# Nanobody replacements against a DUF1904 protein

An arginine on a helix near the N terminus marks this binding site, where charged side chains lie beside a leucine and a glycine-tyrosine-proline loop. The target is a DUF1904 domain-containing protein from Bacteroidales, and the binder is a nanobody. However reasonable they look, all structures and binding effects here are computed, not measured.

Target sequence: MPFLRFHAVEKSRLDLVGERLISEIVRTLGCPRETVVIEAIDSSFISGHEQFQAYPFVKVEYFKRPLEQQNAVAKIIFECLKEIGYPESDVYFSFLEKDCYYENGEVIK

Starting nanobody: QVQLQESGGGSVQAGGSLTLSCAASGYTEGIYSMGWFRQAPGKENEGVAAIVIEDGTTTYADSVKGRFTISRDNAKDTVYLRMNSLKPEDTAIYYCASQIFDPETRLYRSYWGQGTQVTVSS

Computed backbone of the complex, before any changes:
């Protein structure tokens, strides 16, 4: 189940590319469409600025895939963000472990 | 100070057309993008259309594709939203927003206009 958590990205902008993000992620990972979760995270930044808008960072959490697929996911996210007004962004990955993941109270095998 | 000034809102019958404009001023660096966002009563702000100013790349919400067109002027500081085949569901306050480089923080920031009302009667 891929989780994409967008920080410093306005939800209303992210909505413009939400369907494309899902479609391209599904194509790249070969996962069911309904397993892709996209979140716009509301954040307050401690920097002396009222709003931190122009440098998104995106956490992708999923079960580890070959580097080729990982690189493709990172590029998809970057290109979508550019098109909605964010010319620069960071994407980083955190990998899930099966014996640490539960669906409806049951550990995934 | 960076300012975004919207104009062109108003009332129209369903099936009608309106064109919104938004002019940016007071910036010291280039504008990266401009876009239109809307909020209907009791609903969240949603994206309508965006344009990357330098290369003209456009993005549209699915609900407006084929009906709305975003464009920019030659000076690249004004954008337009041509709204055709308007529906009652398009009734909202329309906000212009822009991503403009802020030299103090060395980051792009969002700047928002005051909004202009569009009302579509059935």
């Amino acid at each position: 189940m891929p989780f994409l958590r967008f920080h410093a990205v306005e939800k209303s902008r992210l909505d413009l590319v939400g369907e494309r993000l899902i479609s391209e992620i599904v194509r790249t990972l070969g996962c069911p469409r309904e397993t892709v979760v996209i979140e716009a995270i509301d954040s307050s930044f401690i920097s002396g600025h009222e709003q931190f808008q122009a440098y998104p960072f995106v956490k992708v959490e999923y079960f580890k895939r070959p580097l080729e697929q990982q690189n493709a996911v990172a590029k998809i996210i970057f290109e979508c963000l550019k098109e909605i007004g964010y010319p620069e962004s960071d994407v980083y990955f955190s990998f899930l472990e099966k014996d640490c993941y539960y669906e409806n109270g049951e550990v995934i095998k | 100070q960076v300012q975004l000034q919207e104009s062109g809102g108003g009332s129209v019958q369903a099936g009608g057309s309106l064109t919104l404009s938004c002019a940016a001023s007071g910036y010291t660096e280039g504008i990266y993008s401009m876009g239109w966002f809307r909020q209907a009563p009791g609903k969240e702000n949603e994206g309508v259309a965006a344009i990357v100013i330098e290369d003209g790349t456009t993005t549209y919400a699915d609900s407006v594709k084929g009906r709305f067109t975003i464009s920019r002027d030659n000076a690249k500081d004004t954008v337009y939203l041509r709204m055709n085949s308007l529906k009652p569901e398009d009734t909202a306050i329309y906000y212009c927003a822009s991503q403009i480089f802020d030299p103090e923080t060395r980051l792009y920031r969002s700047y928002w206009g005051q909004g202009t009302q569009v009302t579509v009667s059935s």

Numbering runs sequentially along each chain, without an antibody scheme. In the starting framework, F37 rests on target S12 and R13, E44 forms a salt bridge with target K11, and G47 shares a backbone hydrogen bond with target S12. Among the binding loops, CDR1 meets target K82, G85 and P87, CDR2 covers target L16 and E83, and CDR3 reaches from target E10 to Y55 and P87. Each mutant is built on and compared with the running best, initially this design.

## S33L + T59M

With S33L + T59M, predicted binding is greatly reduced. Binder S33 in CDR1 only grazes target R13 and G85, while T59 in CDR2 lies against target L16. The mutant cannot be placed reliably. Both new side chains are larger, so crowding is plausible, but either could be responsible.

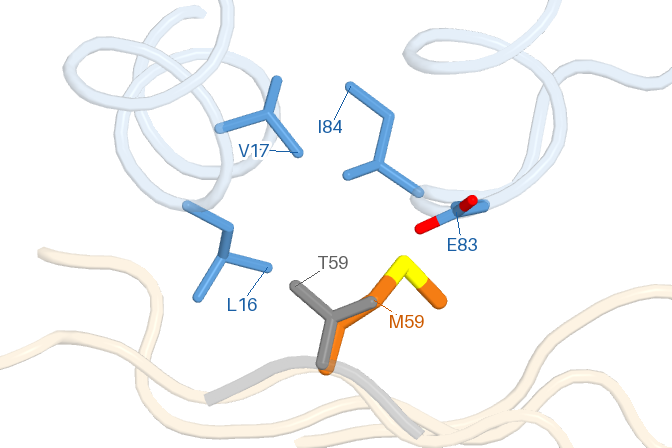
T59M overlaid on the earlier pose near target L16, V17, E83 and I84, with the old side chain gray, the new one orange and target residues blue. Throughout, dashed lines are the polar contacts of just the one model drawn; only those that persist from model to model count as bonds in the text.

## T57D + S110G

Predicted affinity decreases sharply for T57D + S110G. In the running best, T57 touches target E83 and S110 hydrogen-bonds to target E10. No dependable pose emerges for the mutant. Aspartate may repel E83, and glycine lacks the hydroxyl that serine offers E10.

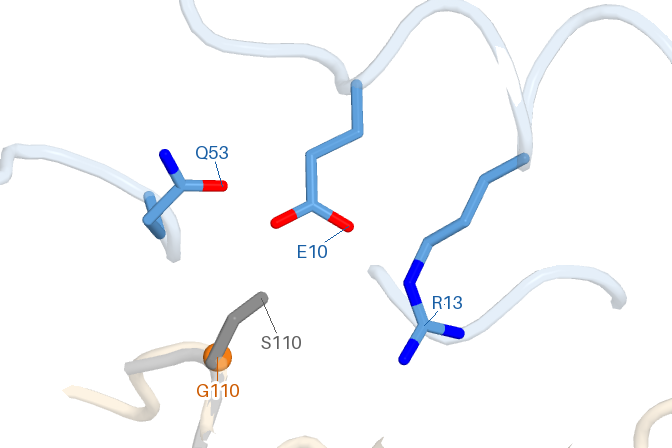
S110G overlaid on the earlier pose, with target E10, R13 and Q53.

## S33P

Computed binding goes down with S33P. Serine's faint contact with target R13 and G85 gives way to a proline with no steady partner. Neighboring binder Y32 loses its hold on target K82, G85 and P87, although CDR3 gains contacts with target A54, Y55 and E88. Proline restricts the backbone and may pull Y32 out of position.

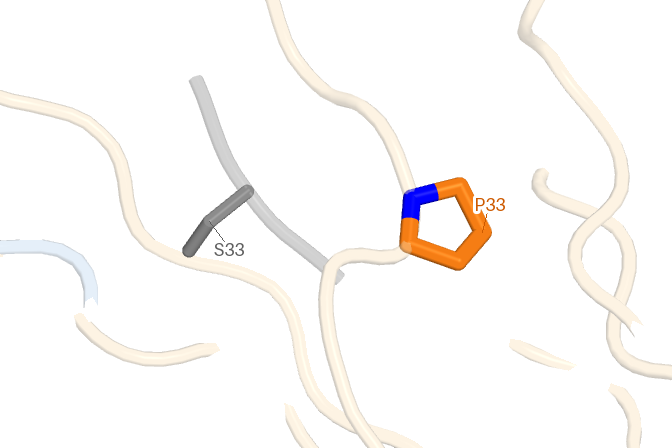
S33P with the old binder laid onto the new pose and no target residue near enough to draw.

## T59S + S110D

The T59S + S110D mutant has much lower predicted affinity. Its binding geometry is uncertain, but serine lacks a methyl group that may help binder T59 cover target L16. Aspartate at binder 110 also swaps a hydrogen-bond donor for a negative charge, probably a poor neighbor for target E10.

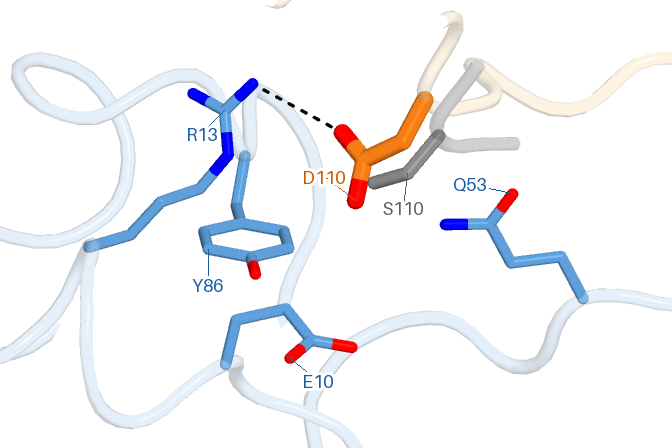
S110D with target E10, R13, Q53 and Y86.

## Y32L + S110L

Y32L + S110L sends computed binding far down. Binder Y32 hydrogen-bonds to the backbone of target K82 and lies on G85 and P87, while binder S110 bonds to target E10. A leucine side chain can make neither hydrogen bond, which may be why the mutant finds no convincing pose.

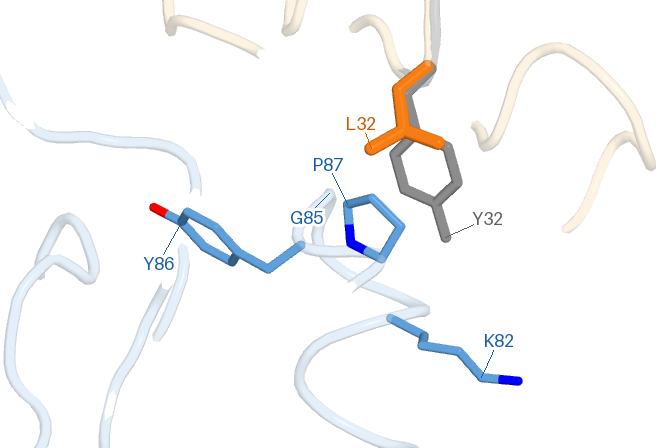
Y32L overlaid on the earlier pose, with target K82, G85, Y86 and P87.

## T57R + T105Y + S110A

Predicted binding is strongly reduced by T57R + T105Y + S110A. Beforehand, binder T57 meets target E83, T105 has no lasting contact, and S110 bonds to target E10. Arginine could in principle pair with E83, but there is no trustworthy pose to show it. The missing hydroxyl at binder 110 is one possible cause.

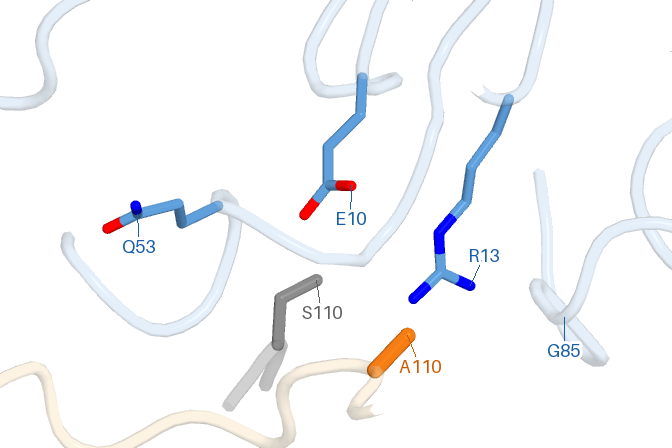
S110A with target E10, R13, Q53 and G85.

## Y32W + T57Y + Y108M

For Y32W + T57Y + Y108M, predicted affinity decreases steeply. Both original binder tyrosines touch target P87, and T57 touches target E83. The new contacts cannot be assigned with confidence. Aromatic rings often sit well on proline, so losing the ring at 108 may matter, as may the added bulk at 32 and 57.

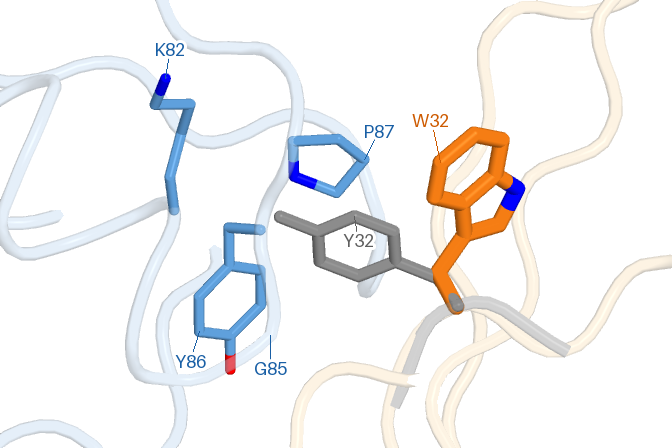
Y32W overlaid on the earlier pose, with target K82, G85, Y86 and P87.

## A97P

A97P alone greatly reduces predicted binding. Binder A97, at the base of CDR3, merely brushes target R13, and the mutant has no reliable placement. So small a contact hardly explains the loss. Proline, which lacks a backbone NH, may instead disturb the strand supporting the loop.

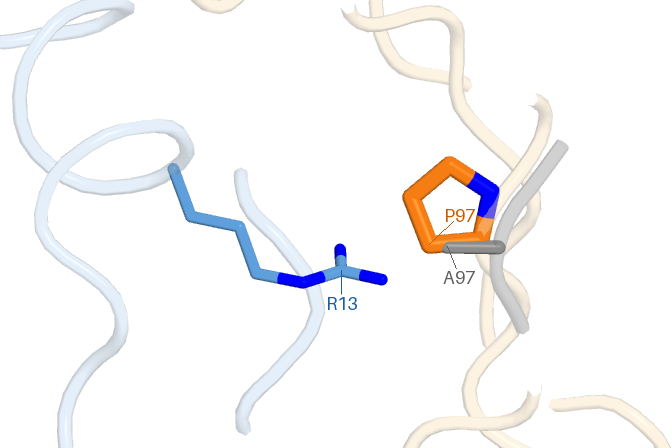
A97P with target R13.

## Y32T

Predicted binding is improved by Y32T, which becomes the running best. Threonine keeps the contact with target P87 and hydrogen-bonds to the backbone of target G85 instead of K82. Binder S33 gains a hydrogen bond to target R13, and binder F101 settles on P87.

Binder Q99 moves its hydrogen bond from target G85 to Y86 and leaves R13, while binder L107 leaves target Y55. The smaller side chain may allow a broader adjustment, so the gain cannot be assigned to one bond.

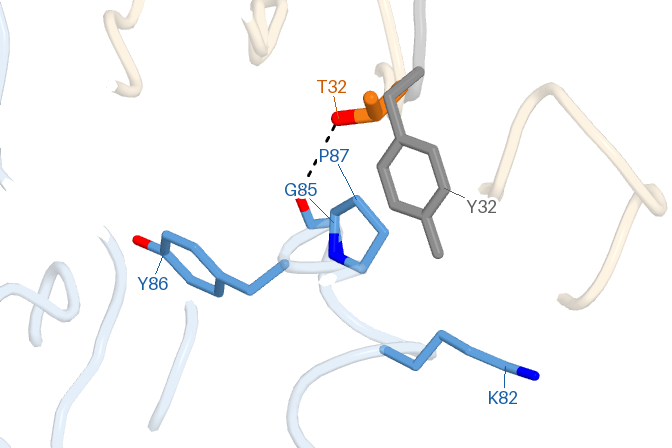
Y32T with target K82, G85, Y86 and P87.

## Q99E

With Q99E, computed binding goes down markedly. Binder Q99 in CDR3 touches and hydrogen-bonds to target Y86, whereas glutamate forms a salt bridge with target R13. Meanwhile, binder T57 loses target E83 and binder S110 loses its bond to target E10. The new charge pair apparently fails to repay these losses, and nearby E10 may repel the added acid.

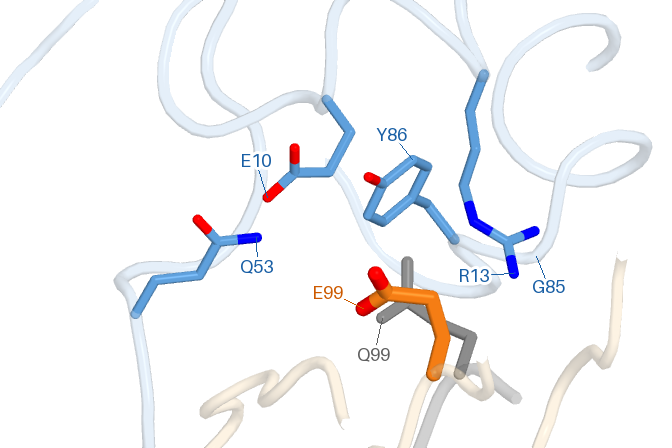
Q99E with target E10, R13, Q53, G85 and Y86.

## L107Y + Y108R

L107Y + Y108R brings a large decrease in predicted affinity. In the running best, L107 lies on target H49 and F52. Binder Y108 nestles among target Y55, P56, Y86 and P87 and hydrogen-bonds to the backbones of Q53 and E88. The mutant's pose is unresolved. A flexible, charged arginine probably suits these rings poorly, though L107Y may contribute.

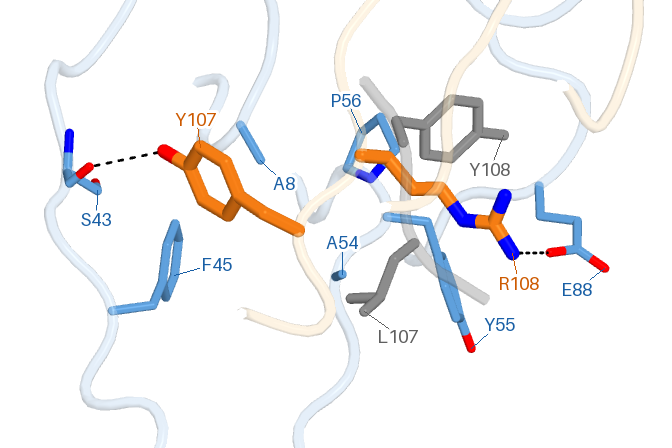
L107Y and Y108R with target residues including F45, A54, Y55, P56 and E88.

## S33M + Q99Y + S110K

Predicted binding is much reduced in the S33M + Q99Y + S110K mutant. The original binder residues hydrogen-bond to target R13, Y86 and E10, respectively, and the mutant yields no credible arrangement. Every replacement adds bulk, which may crowd this polar patch despite any attraction between lysine and E10.

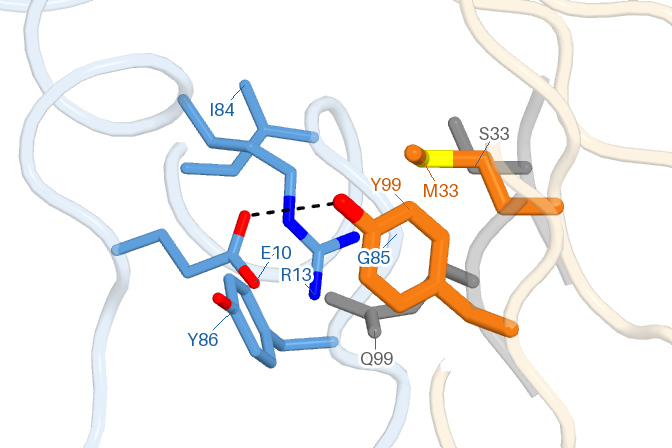
S33M and Q99Y with target E10, R13, I84, G85 and Y86.

## T57I + T59V + R106K

Predicted affinity increases with T57I + T59V + R106K, and all three join T32 in the running best. Binder I57 touches target E83 as threonine does, while V59 keeps target L16 and also reaches E83. In CDR3, K106 preserves arginine's packing and backbone hydrogen bond with target Y55 and its salt bridge with target E88.

Isoleucine and valine retain threonine's branched shape without its hydroxyl, which may suit leucine and the carbon stem of glutamate. No replacement is tested alone, so none can take the credit.

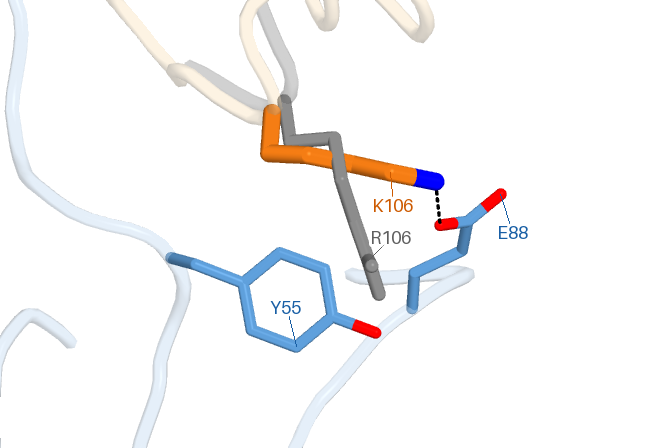
R106K with target Y55 and E88.

## S110N

S110N reduces predicted binding. Like serine, the binder's asparagine hydrogen-bonds to target E10, and it also presses against that residue. These contacts do not explain the decline, although the position may prefer a smaller donor.

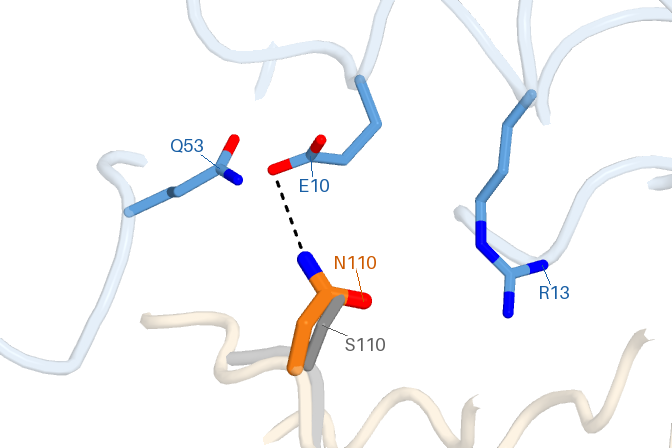
S110N with target E10, R13 and Q53.

## S33K + V52T + Y108N

Computed binding goes down heavily for S33K + V52T + Y108N. In the running best, S33 bonds to target R13, V52 touches target E83, and Y108 lies among target P56, Y86 and P87. The mutant cannot be positioned with confidence. Lysine may repel R13, threonine adds polarity to a packing contact, and asparagine probably cannot fill the ring's space.

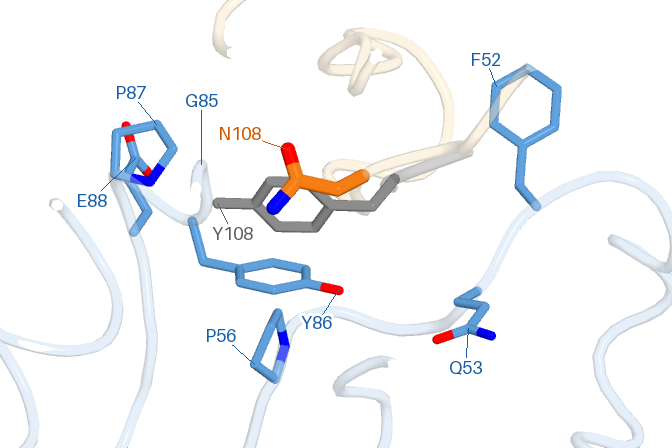
Y108N overlaid on the earlier pose, with target residues including Q53, P56, Y86, P87 and E88.

## K106R + L107R

K106R + L107R leaves predicted binding essentially unchanged, and neither replacement is kept. Binder R106 still touches and hydrogen-bonds to target Y55 but lacks lysine's salt bridge with target E88. Binder R107 keeps target F52 and trades contact with H49 for a hydrogen bond to S47. Gains and losses may cancel, or these contacts may matter little.

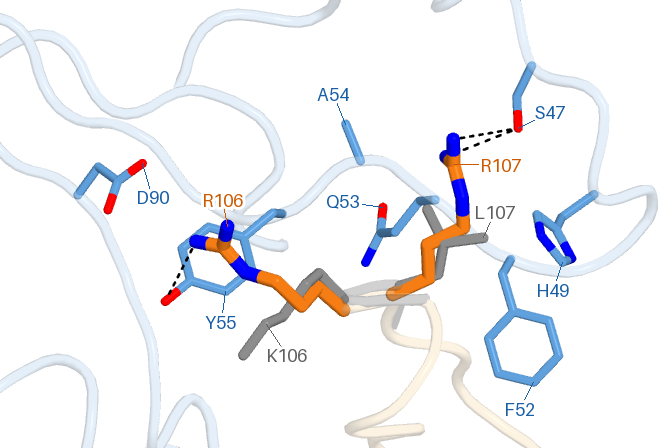
K106R and L107R with target residues including S47, H49, F52 and Y55.

## T32Y + R109A

With T32Y + R109A, computed binding goes up, and this mutant becomes the running best. The restored tyrosine hydrogen-bonds to the backbone of target K82 in place of G85 and covers K82, G85 and P87. Binder R109 touches target Q51 and F52 and bonds to the Q51 backbone, whereas alanine has no steady partner. Binder Q99 also lets go of target Y86.

Since Y32T alone improves predicted binding in the starting design, this result does not establish tyrosine as the better residue. R109A may supply the gain, or the intervening replacements may change what position 32 prefers.

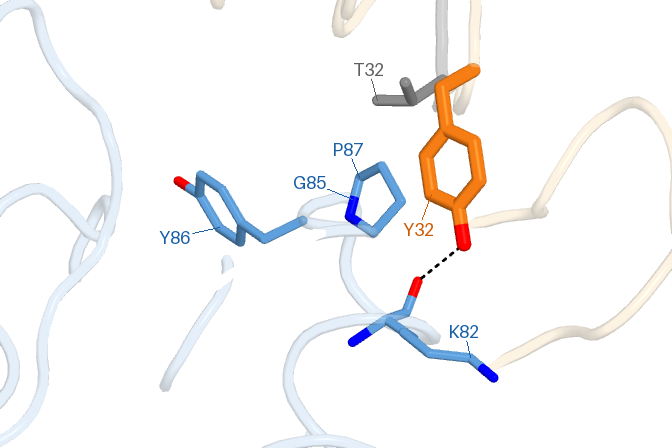
T32Y with target K82, G85, Y86 and P87.

## The resulting design

The overall best carries T57I + T59V + R106K + R109A, with position 32 back to tyrosine. Its predicted binding is greatly improved over the start, and its interface is modelled with confidence.

Final nanobody: QVQLQESGGGSVQAGGSLTLSCAASGYTEGIYSMGWFRQAPGKENEGVAAIVIEDGITVYADSVKGRFTISRDNAKDTVYLRMNSLKPEDTAIYYCASQIFDPETKLYASYWGQGTQVTVSS

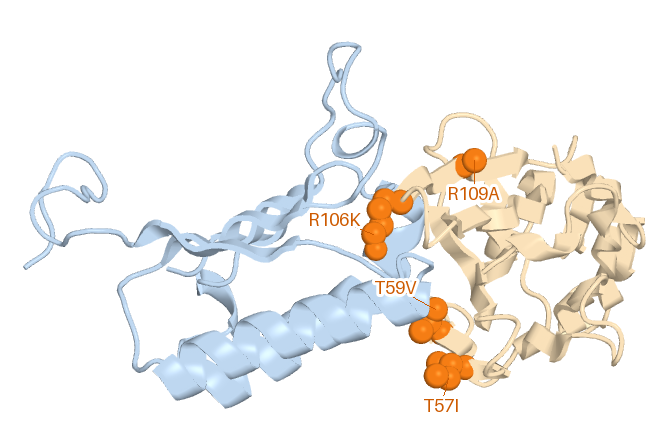
The whole final complex, with the target pale blue, the binder pale orange and side chains that differ from the start as orange spheres.

## What this target wants from a binder

The predictions favor small polar side chains facing target R13 and E10, supplied by binder S33 and S110, with neutral Q99 beside target G85. Every mutant altering one of these positions has lower predicted affinity, though only S33P, Q99E and S110N isolate a replacement.

Over target L16 and E83, the favored design uses branched hydrophobic residues: binder V52, I57 and V59. Around target P87 it places binder Y108, F101 and a residue at 32 that can hydrogen-bond to the target backbone, either tyrosine or threonine depending on context. Support for Y108 comes only from its contacts and from combined replacements. Binder 106 accommodates lysine or arginine beside target Y55, and the arginine at binder 109 appears dispensable. Framework F37, E44 and G47 meet target K11 to R13, but their importance is untested, as is the cost of binder D62 lying near the like-charged target E19.

The predictions argue against proline at binder 33 or 97, glutamate at 99 and asparagine at 110. More tentatively, they disfavor bulk at binder 33, acids facing target E10 or E83, and removal of the binder's Y108 ring. A new salt bridge is best judged alongside whatever the rest of the modelled interface gives up.